Q: The target is a lipocalin-like domain-containing protein from Runella.

Target sequence: MKSSSSIRNALFFVAFTLLFFSCQKEVEPSLADQVAGEYTGTYYTVGTTRISLPATNAAGVVATSKISVTKVGDESANFKVTFTLTDKAGKAADSFQTYDGLILKKTTTGEIEGYQGSTKLVTFINGELGVIAPDPTPSKTVVFYGKKN

Starting antibody Fv: VH: EVQLQESGPSLVKPSQTLSLTCSVTGDKEPNPFRSWIRKFPGNKLEYMGYIDFMGDTDYHPSLKSRISITRDTSKNQYYLQLNSVTTEDTATYYCARHDYPYWGQGTSVTVSS VL: DIVLTQSPATLSVTPGDSVSLSCRASQSVSNYLHWYQQKSHESPRLLIKYASTLESGIPSRFSGSGSGTDFTLSINSVETEDFGMYFCQQTDSDLPTFGGGTKLEIK

Computed backbone of the complex, before any changes:
Amino acid sequence: MKSSSSIRNALFFVAFTLLFFSCQKEVEPSLADQVAGEYTGTYYTVGTTRISLPATNAAGVVATSKISVTKVGDESANFKVTFTLTDKAGKAADSFQTYDGLILKKTTTGEIEGYQGSTKLVTFINGELGVIAPDPTPSKTVVFYGKKN
Amino acid sequence: EVQLQESGPSLVKPSQTLSLTCSVTGDKEPNPFRSWIRKFPGNKLEYMGYIDFMGDTDYHPSLKSRISITRDTSKNQYYLQLNSVTTEDTATYYCARHDYPYWGQGTSVTVSS
Amino acid sequence: DIVLTQSPATLSVTPGDSVSLSCRASQSVSNYLHWYQQKSHESPRLLIKYASTLESGIPSRFSGSGSGTDFTLSINSVETEDFGMYFCQQTDSDLPTFGGGTKLEIK
Repeated sequence: MKSSSSIRNALFFVAFTLLFFSCQKEVEPSLADQVAGEYTGTYYTVGTTRISLPATNAAGVVATSKISVTKVGDESANFKVTFTLTDKAGKAADSFQTYDGLILKKTTTGEIEGYQGSTKLVTFINGELGVIAPDPTPSKTVVFYGKKN
Repeated sequence: EVQLQESGPSLVKPSQTLSLTCSVTGDKEPNPFRSWIRKFPGNKLEYMGYIDFMGDTDYHPSLKSRISITRDTSKNQYYLQLNSVTTEDTATYYCARHDYPYWGQGTSVTVSS
Repeated sequence: DIVLTQSPATLSVTPGDSVSLSCRASQSVSNYLHWYQQKSHESPRLLIKYASTLESGIPSRFSGSGSGTDFTLSINSVETEDFGMYFCQQTDSDLPTFGGGTKLEIK
């Protein structure tokens, strides 16, 4: 089942009770419509190790993230991770992981994946967005995870 | 475009501390790892260590007792300190990004009396 | 530490020759093996990543093969700009290591 169908189900209840002969097909949201939006970063992984966000290191630096997904076409979107490090004095510095025009594909089990060529850089599973920052050393690959606001 | 530039002294006396700076420009990605690599006379390369965006480090076992890698995120810079140098630390020192093929131009450091 | 052994140490060729450079790992590194070129007075340049994937902007006369412990960099029809040092690097371990290099020089 599609993860975004609840609003359309409510619309069907209201519309159906008022229109006896209405044969309305709900327009399915595109893959890009399903993933587009603003996400709060909830954790990241380094290899298999999970670090919950906000995270504070031994120097008192606090890490937070957010992810912005912008539709480009029905099956393509831009992804921008903003990762913010805030020091003890409250001074913040932003960095960004940006992927433009990733091609979205739906798996046989209903997940959405984003590709640059043959490389998977985005996962969307049960409403959780993952943005992959590959590293030549696999134990250092970072994935930024978030949930829609 | 990402650019990395090493700076620091070209000559250091034995027993002193070697201090180098890597300045990064054009880097807009949250690459977690910043590395120091050196090339000895005779073309041997050694990966000295790295620092991640949380400030965590890992170092070559032979250097652990005298190396320190630190960073200043607000300046987009990171630093190498190598204590108690000997003539065997004479090398070209590179800063590099671990996840992309970006290397600095290198800075030649001679350790000599 | 994972030791990478490159052979030969020096390879003397005439432009137009085709050559193969060997890198052997002391244990399996899967496909986490990369090839760099370093010309005199230049920084290393990535040629091949993940054993066989050509880096963008690198001429197609370069190719890589192998997996596990035995890897080969091939240069089809060496050009004069190809002379210099070639290094393999493994990234399977948390701290990468480099091979000792092969010097490709004009005969």

A: All structures here are computer models, and every binding effect is predicted from them rather than measured.

Q: Numbering each chain sequentially, what happens with LC D92L and LC L95F, both in CDR-L3?

A: The variant is a far better predicted binder and becomes the current lead. LC D92 has no steady contact, while leucine there brushes target T137 and P138. LC L95 grazes target K140, and phenylalanine loses that touch. Such faint contacts don't explain the gain, and neither edit can be credited alone.

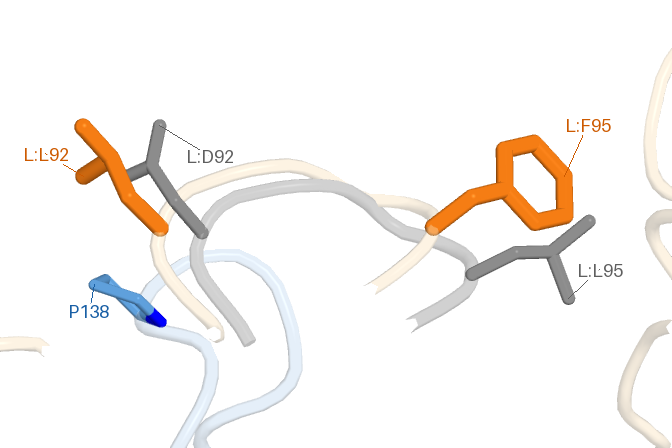
LC D92L and LC L95F near target P138, with old side chains gray, new ones orange and target residues blue. Here and below, any dashes link polar atoms that lie close in one sampled model; the description keeps to bonds found in a majority of the models.

Q: What about HC M54D in CDR-H2 with LC D94F in CDR-L3?

A: That is a large predicted loss, with no reliable pose. In the current lead, HC M54 rests on target A63 and hydrogen-bonds to N57 through its backbone, while LC D94 bonds to target S139 and K140. Putting charge on a nonpolar contact could hurt, as could replacing a polar partner with a ring.

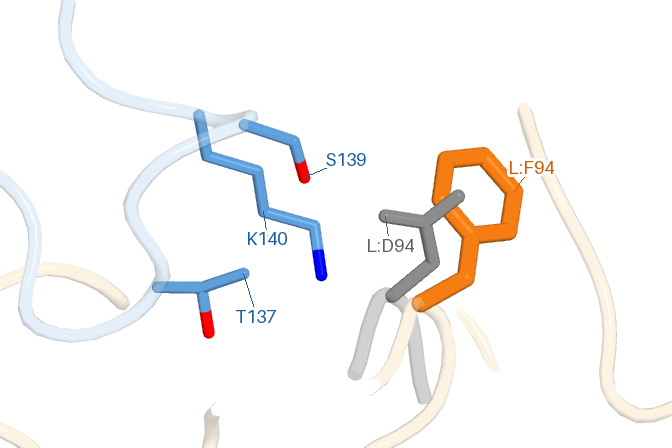
LC D94F, laid onto the earlier pose, with target T137, S139 and K140.

Q: And HC E29I in CDR-H1 with HC F53L in CDR-H2?

A: Predicted binding is about the same, so neither is kept. HC I29 makes a backbone hydrogen bond to target Q97, which glutamate only skims. HC L53 retains phenylalanine's contacts with target Y44 and F83 and adds F144. However, HC K28 and P30 let go of target F96, so the changes may cancel.

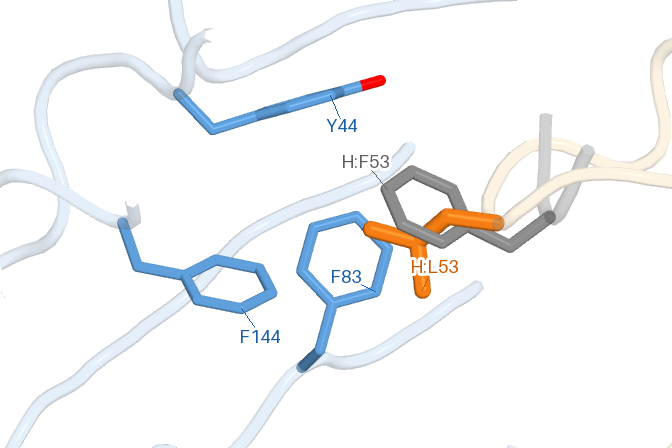
HC F53L with target Y44, F83 and F144.

Q: How do HC K28T in CDR-H1 and LC Y32I in CDR-L1 fare?

A: They make a poorer predicted binder. HC T28 preserves the backbone hydrogen bond to target F96, and LC I32 still sits against target P138. The contacts leave the loss unexplained, though isoleucine may cover a proline less well than a flat aromatic ring does.

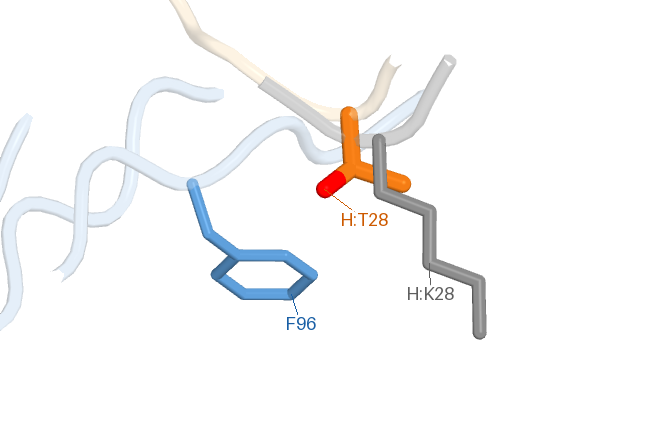
HC K28T with target F96.

Q: What comes of HC K28L with LC T91Y in CDR-L3?

A: A large predicted loss, and the complex cannot be modelled with confidence. HC K28 bonds through its backbone, which leucine could also do. LC T91 nestles against target P136 and T137 and hydrogen-bonds to both, so a bulky tyrosine plausibly crowds that loop, although its effect isn't isolated.

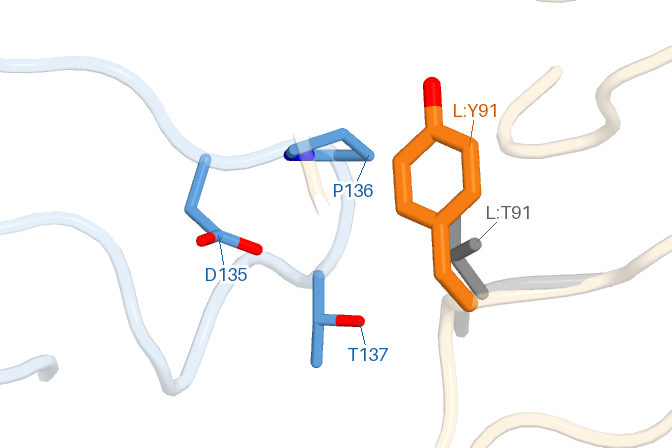
LC T91Y, laid onto the earlier pose, with target D135, P136 and T137.

Q: What do LC S93E and LC D94E do in CDR-L3?

A: They leave predicted binding essentially level and are not adopted. LC position 93 only grazes target T137 either way. LC E94 loses aspartate's hydrogen bond to target S139 but keeps the backbone bond to K140, suggesting that the S139 bond is dispensable here.

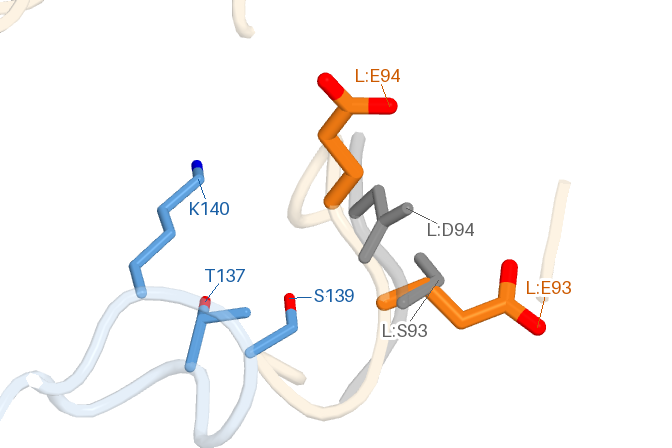
LC D94E and LC S93E with target T137, S139 and K140.

Q: How about HC P32R in CDR-H1 with LC P96V in CDR-L3?

A: There is no real predicted change, and the current lead stays. HC position 32 trades proline's contact with target V142 for arginine's with A133. LC V96, like the proline before it, is marginal to the interface. Meanwhile HC M54 loses its bond to target N57, and HC P30 leaves target F144.

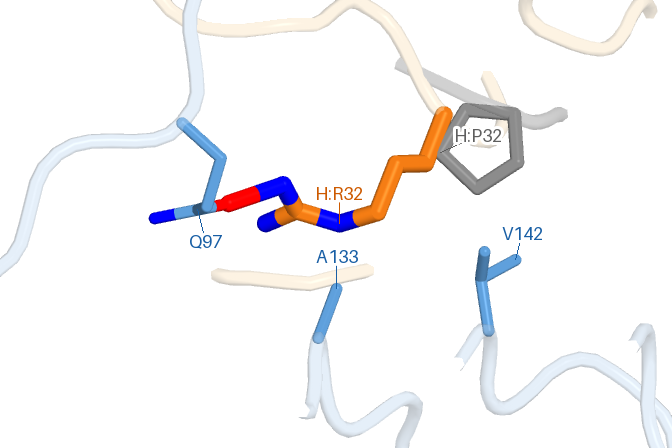
HC P32R with target Q97, A133 and V142.

Q: And HC P32G with LC T91D?

A: This is a far poorer predicted binder, with no dependable pose. Glycine removes the side chain that meets target V142 and may loosen CDR-H1. Aspartate puts a charge where LC T91 hydrogen-bonds to the backbone of target P136. Either could be responsible.

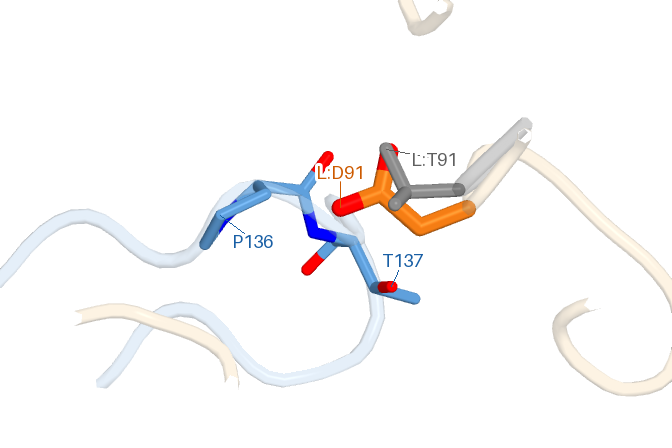
LC T91D, laid onto the earlier pose, with target P136 and T137.

Q: What if HC P32R comes with HC H98N in CDR-H3?

A: The prediction hardly moves, so the pair is set aside. HC R32 now hydrogen-bonds to target Q97 and the backbone of P134. HC N98 only skims target K140, which histidine lies against, and HC M54 again loses its bond to target N57. These losses may offset the new bonds.

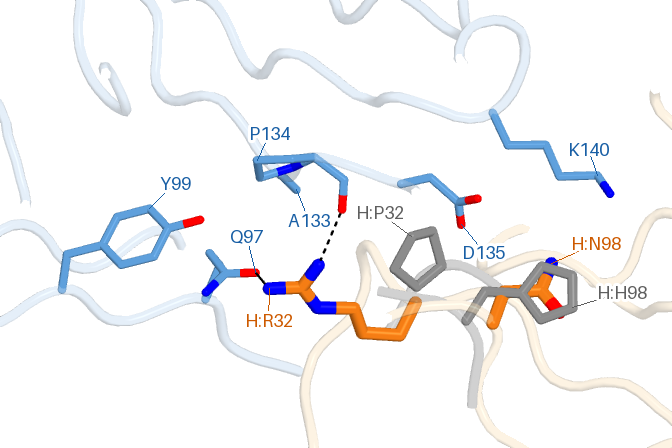
HC P32R and HC H98N, with the old binder laid onto the new pose, near target Q97, P134, D135 and K140.

Q: And HC P32R with HC F53L?

A: Together they give a predicted gain and become the current lead. HC R32 leaves target V142 to lie on A133 and bond to the P134 backbone. HC L53 takes over V142 and adds F144, keeping Y44 and F83, although HC P30 sheds several contacts. Both edits made little difference with other partners, so they may be complementary, with leucine covering the nonpolar surface that proline vacates.

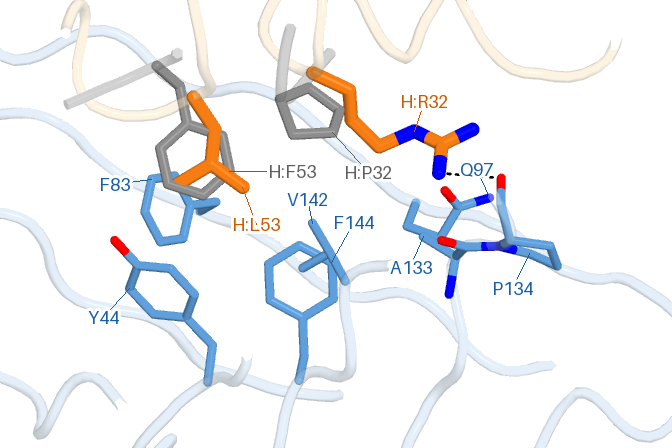
HC F53L and HC P32R with target Y44, F83, A133, P134, V142 and F144.

Q: What follows from HC D99L in CDR-H3 with LC Y32E?

A: The predicted loss is large, and the pose shifts. HC L99 settles on target K140, whereas aspartate lies loosely by P134 and P136. LC E32 gives up tyrosine's contact with target P138 and just brushes T137. A charged side chain probably covers proline poorly, though either edit could drive the shift.

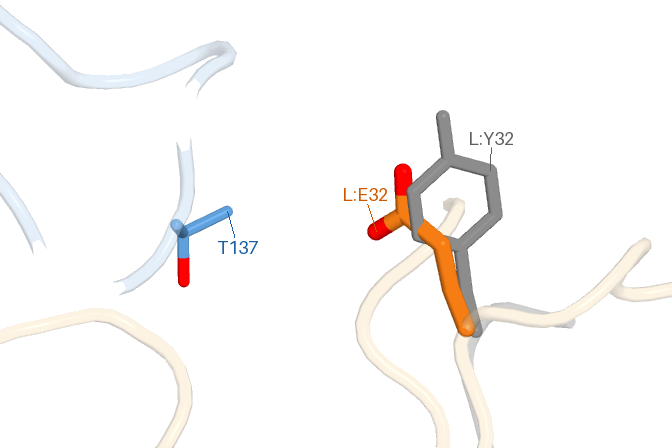
LC Y32E, with the old binder laid onto the new pose, near target T137.

Q: How does HC E29I do alongside HC H98N?

A: It is a far better predicted binder, and both edits join the current lead. Yet both residues lose contacts: HC I29 drops glutamate's hydrogen bond to target Q97, and HC N98 drops histidine's hold on target D135 and K140.

CDR-H1 rearranges, with HC K28 moving from target F96 to S95, HC P30 reaching target L85, and the HC N31 backbone bonding to target Q97. That new seating may explain the gain. Neither edit brought a gain in its earlier pairing, so context seems to matter.

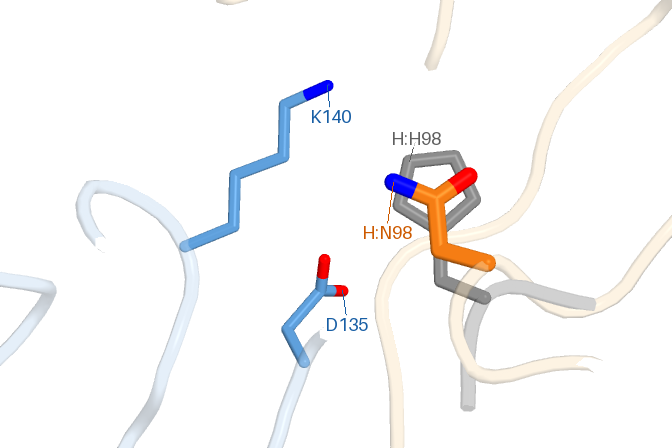
HC H98N with target D135 and K140.

Q: What about HC M54Y with LC Y32F?

A: The pair brings a large predicted loss. HC Y54 adds hydrogen bonds to the backbone of target A55 and V61, and LC F32 still covers target P138. But HC P30, N31 and L53 lose target L85, Q97 and F83, respectively. The bigger residue at HC 54 may unseat its neighbors, though the missing LC hydroxyl could also matter.

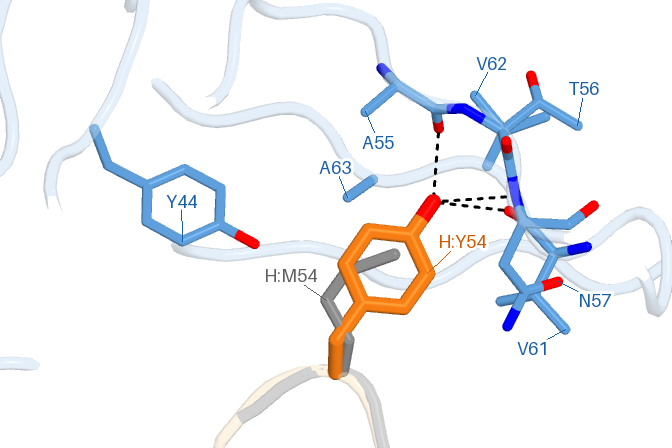
HC M54Y with target A55, N57, V61 and A63.

Q: And LC Y32F with LC Y50N in CDR-L2?

A: This too is a far poorer predicted binder. LC F32 stays on target P138, but LC N50 loses tyrosine's contact with target P136. Aromatic rings stack well on proline, which makes that a likely cause. Still, LC Y32F appears in both of these losses and cannot be cleared.

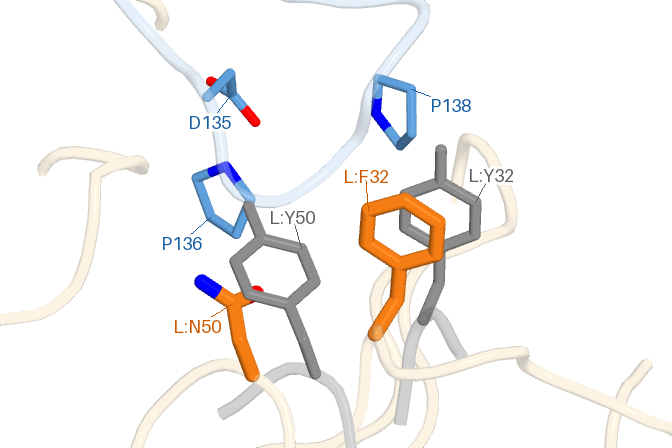
LC Y32F and LC Y50N with target D135, P136 and P138.

Q: What happens when HC D56E in CDR-H2 accompanies LC T91D?

A: A large predicted loss results. HC position 56 only grazes target N57 with either acid. LC D91 bonds to target T137 but loses the bond to the P136 backbone, and framework residue HC Y47 loses its bond to target K140. Threonine's hydroxyl can donate a hydrogen bond to a backbone carbonyl and a charged aspartate cannot, which may be the problem.

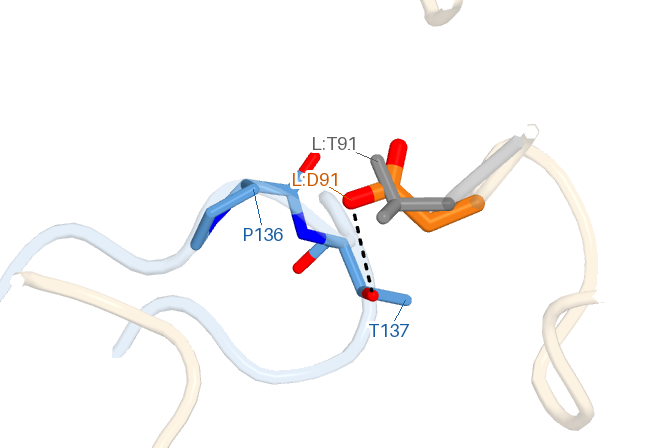
LC T91D with target P136 and T137.

Q: What about restoring the starting residues with HC R32P and HC L53F?

A: The variant is a much poorer predicted binder. HC R32 bonds to target Q97 and Y99 in the current lead, while proline makes no steady contact. HC F53 regains target Y44 but loses F144, and CDR-H1 slips back toward target F96. The arginine and leucine pair seems to support the loop's newer position.

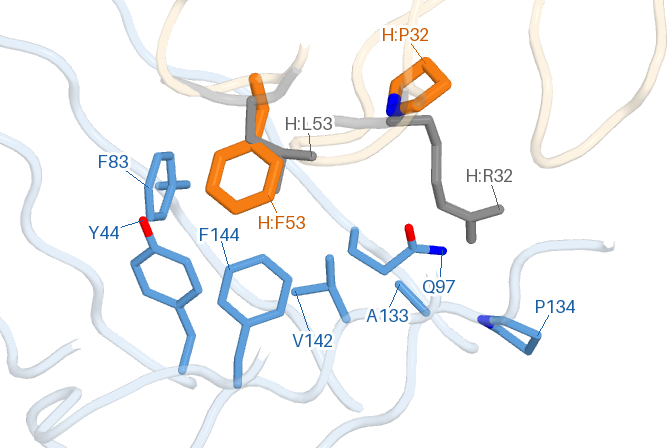
HC L53F and HC R32P with target Y44, F83, Q97, A133, V142 and F144.

Q: And HC L53E with HC D99L?

A: That is another large predicted loss. HC E53 keeps target F83 but loses V142 and F144, as might be expected of a charge on a hydrophobic patch. HC L99 gains a firmer contact with target P136, but it also featured in an earlier loss and may share the blame.

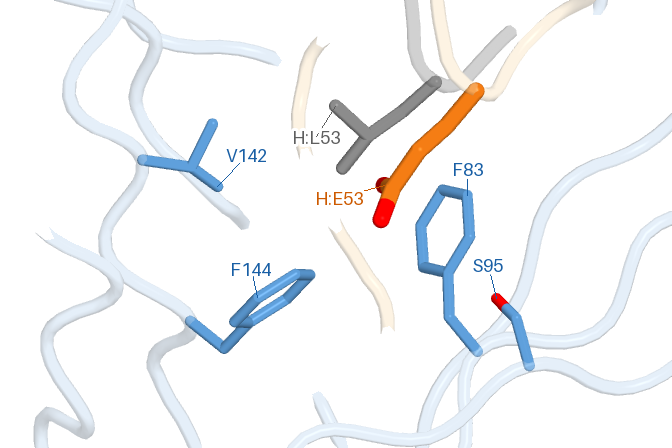
HC L53E with target F83, S95, V142 and F144.

Q: Which design is best overall?

A: The current lead, carrying HC E29I, P32R, F53L and H98N with LC D92L and L95F. It is a far better predicted binder than the start, and its interface is modelled with confidence.

Final sequence: VH: EVQLQESGPSLVKPSQTLSLTCSVTGDKIPNRFRSWIRKFPGNKLEYMGYIDLMGDTDYHPSLKSRISITRDTSKNQYYLQLNSVTTEDTATYYCARNDYPYWGQGTSVTVSS VL: DIVLTQSPATLSVTPGDSVSLSCRASQSVSNYLHWYQQKSHESPRLLIKYASTLESGIPSRFSGSGSGTDFTLSINSVETEDFGMYFCQQTLSDFPTFGGGTKLEIK

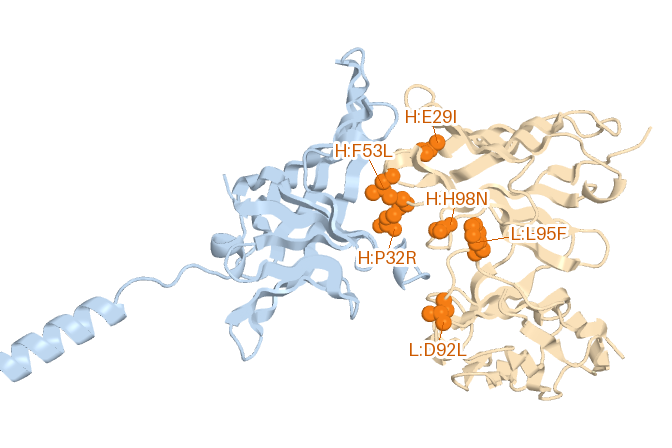
The whole final complex, with the target pale blue, the binder pale orange and the changed side chains as orange spheres.

Q: What does this target want from a binder?

A: On the target's strands, the predictions favor leucine at HC 53 against F83, V142 and F144, paired with arginine at HC 32 reaching Q97, Y99 and A133. They also favor HC M54 against target A55, N57 and A63, with HC P30 on target L85 and the HC N31 backbone bonded to target Q97.

Along target P136 to K140, they favor tyrosines at LC 32 and 50 over the prolines, a small hydrogen-bond donor at LC T91, and an acidic residue at LC 94. HC F33, Y47 and Y50 surround target K140.

HC I29 and N98 and LC L92 and F95 arrive in favorable pairs despite little direct contact. Since every edit comes with a partner, the warnings are inferences: avoid acids at HC 53 and 54, bulk or charge at LC 91, leucine at HC 99, and replacing either LC tyrosine. Extra hydrogen bonds, as with HC Y54, do not ensure a predicted gain.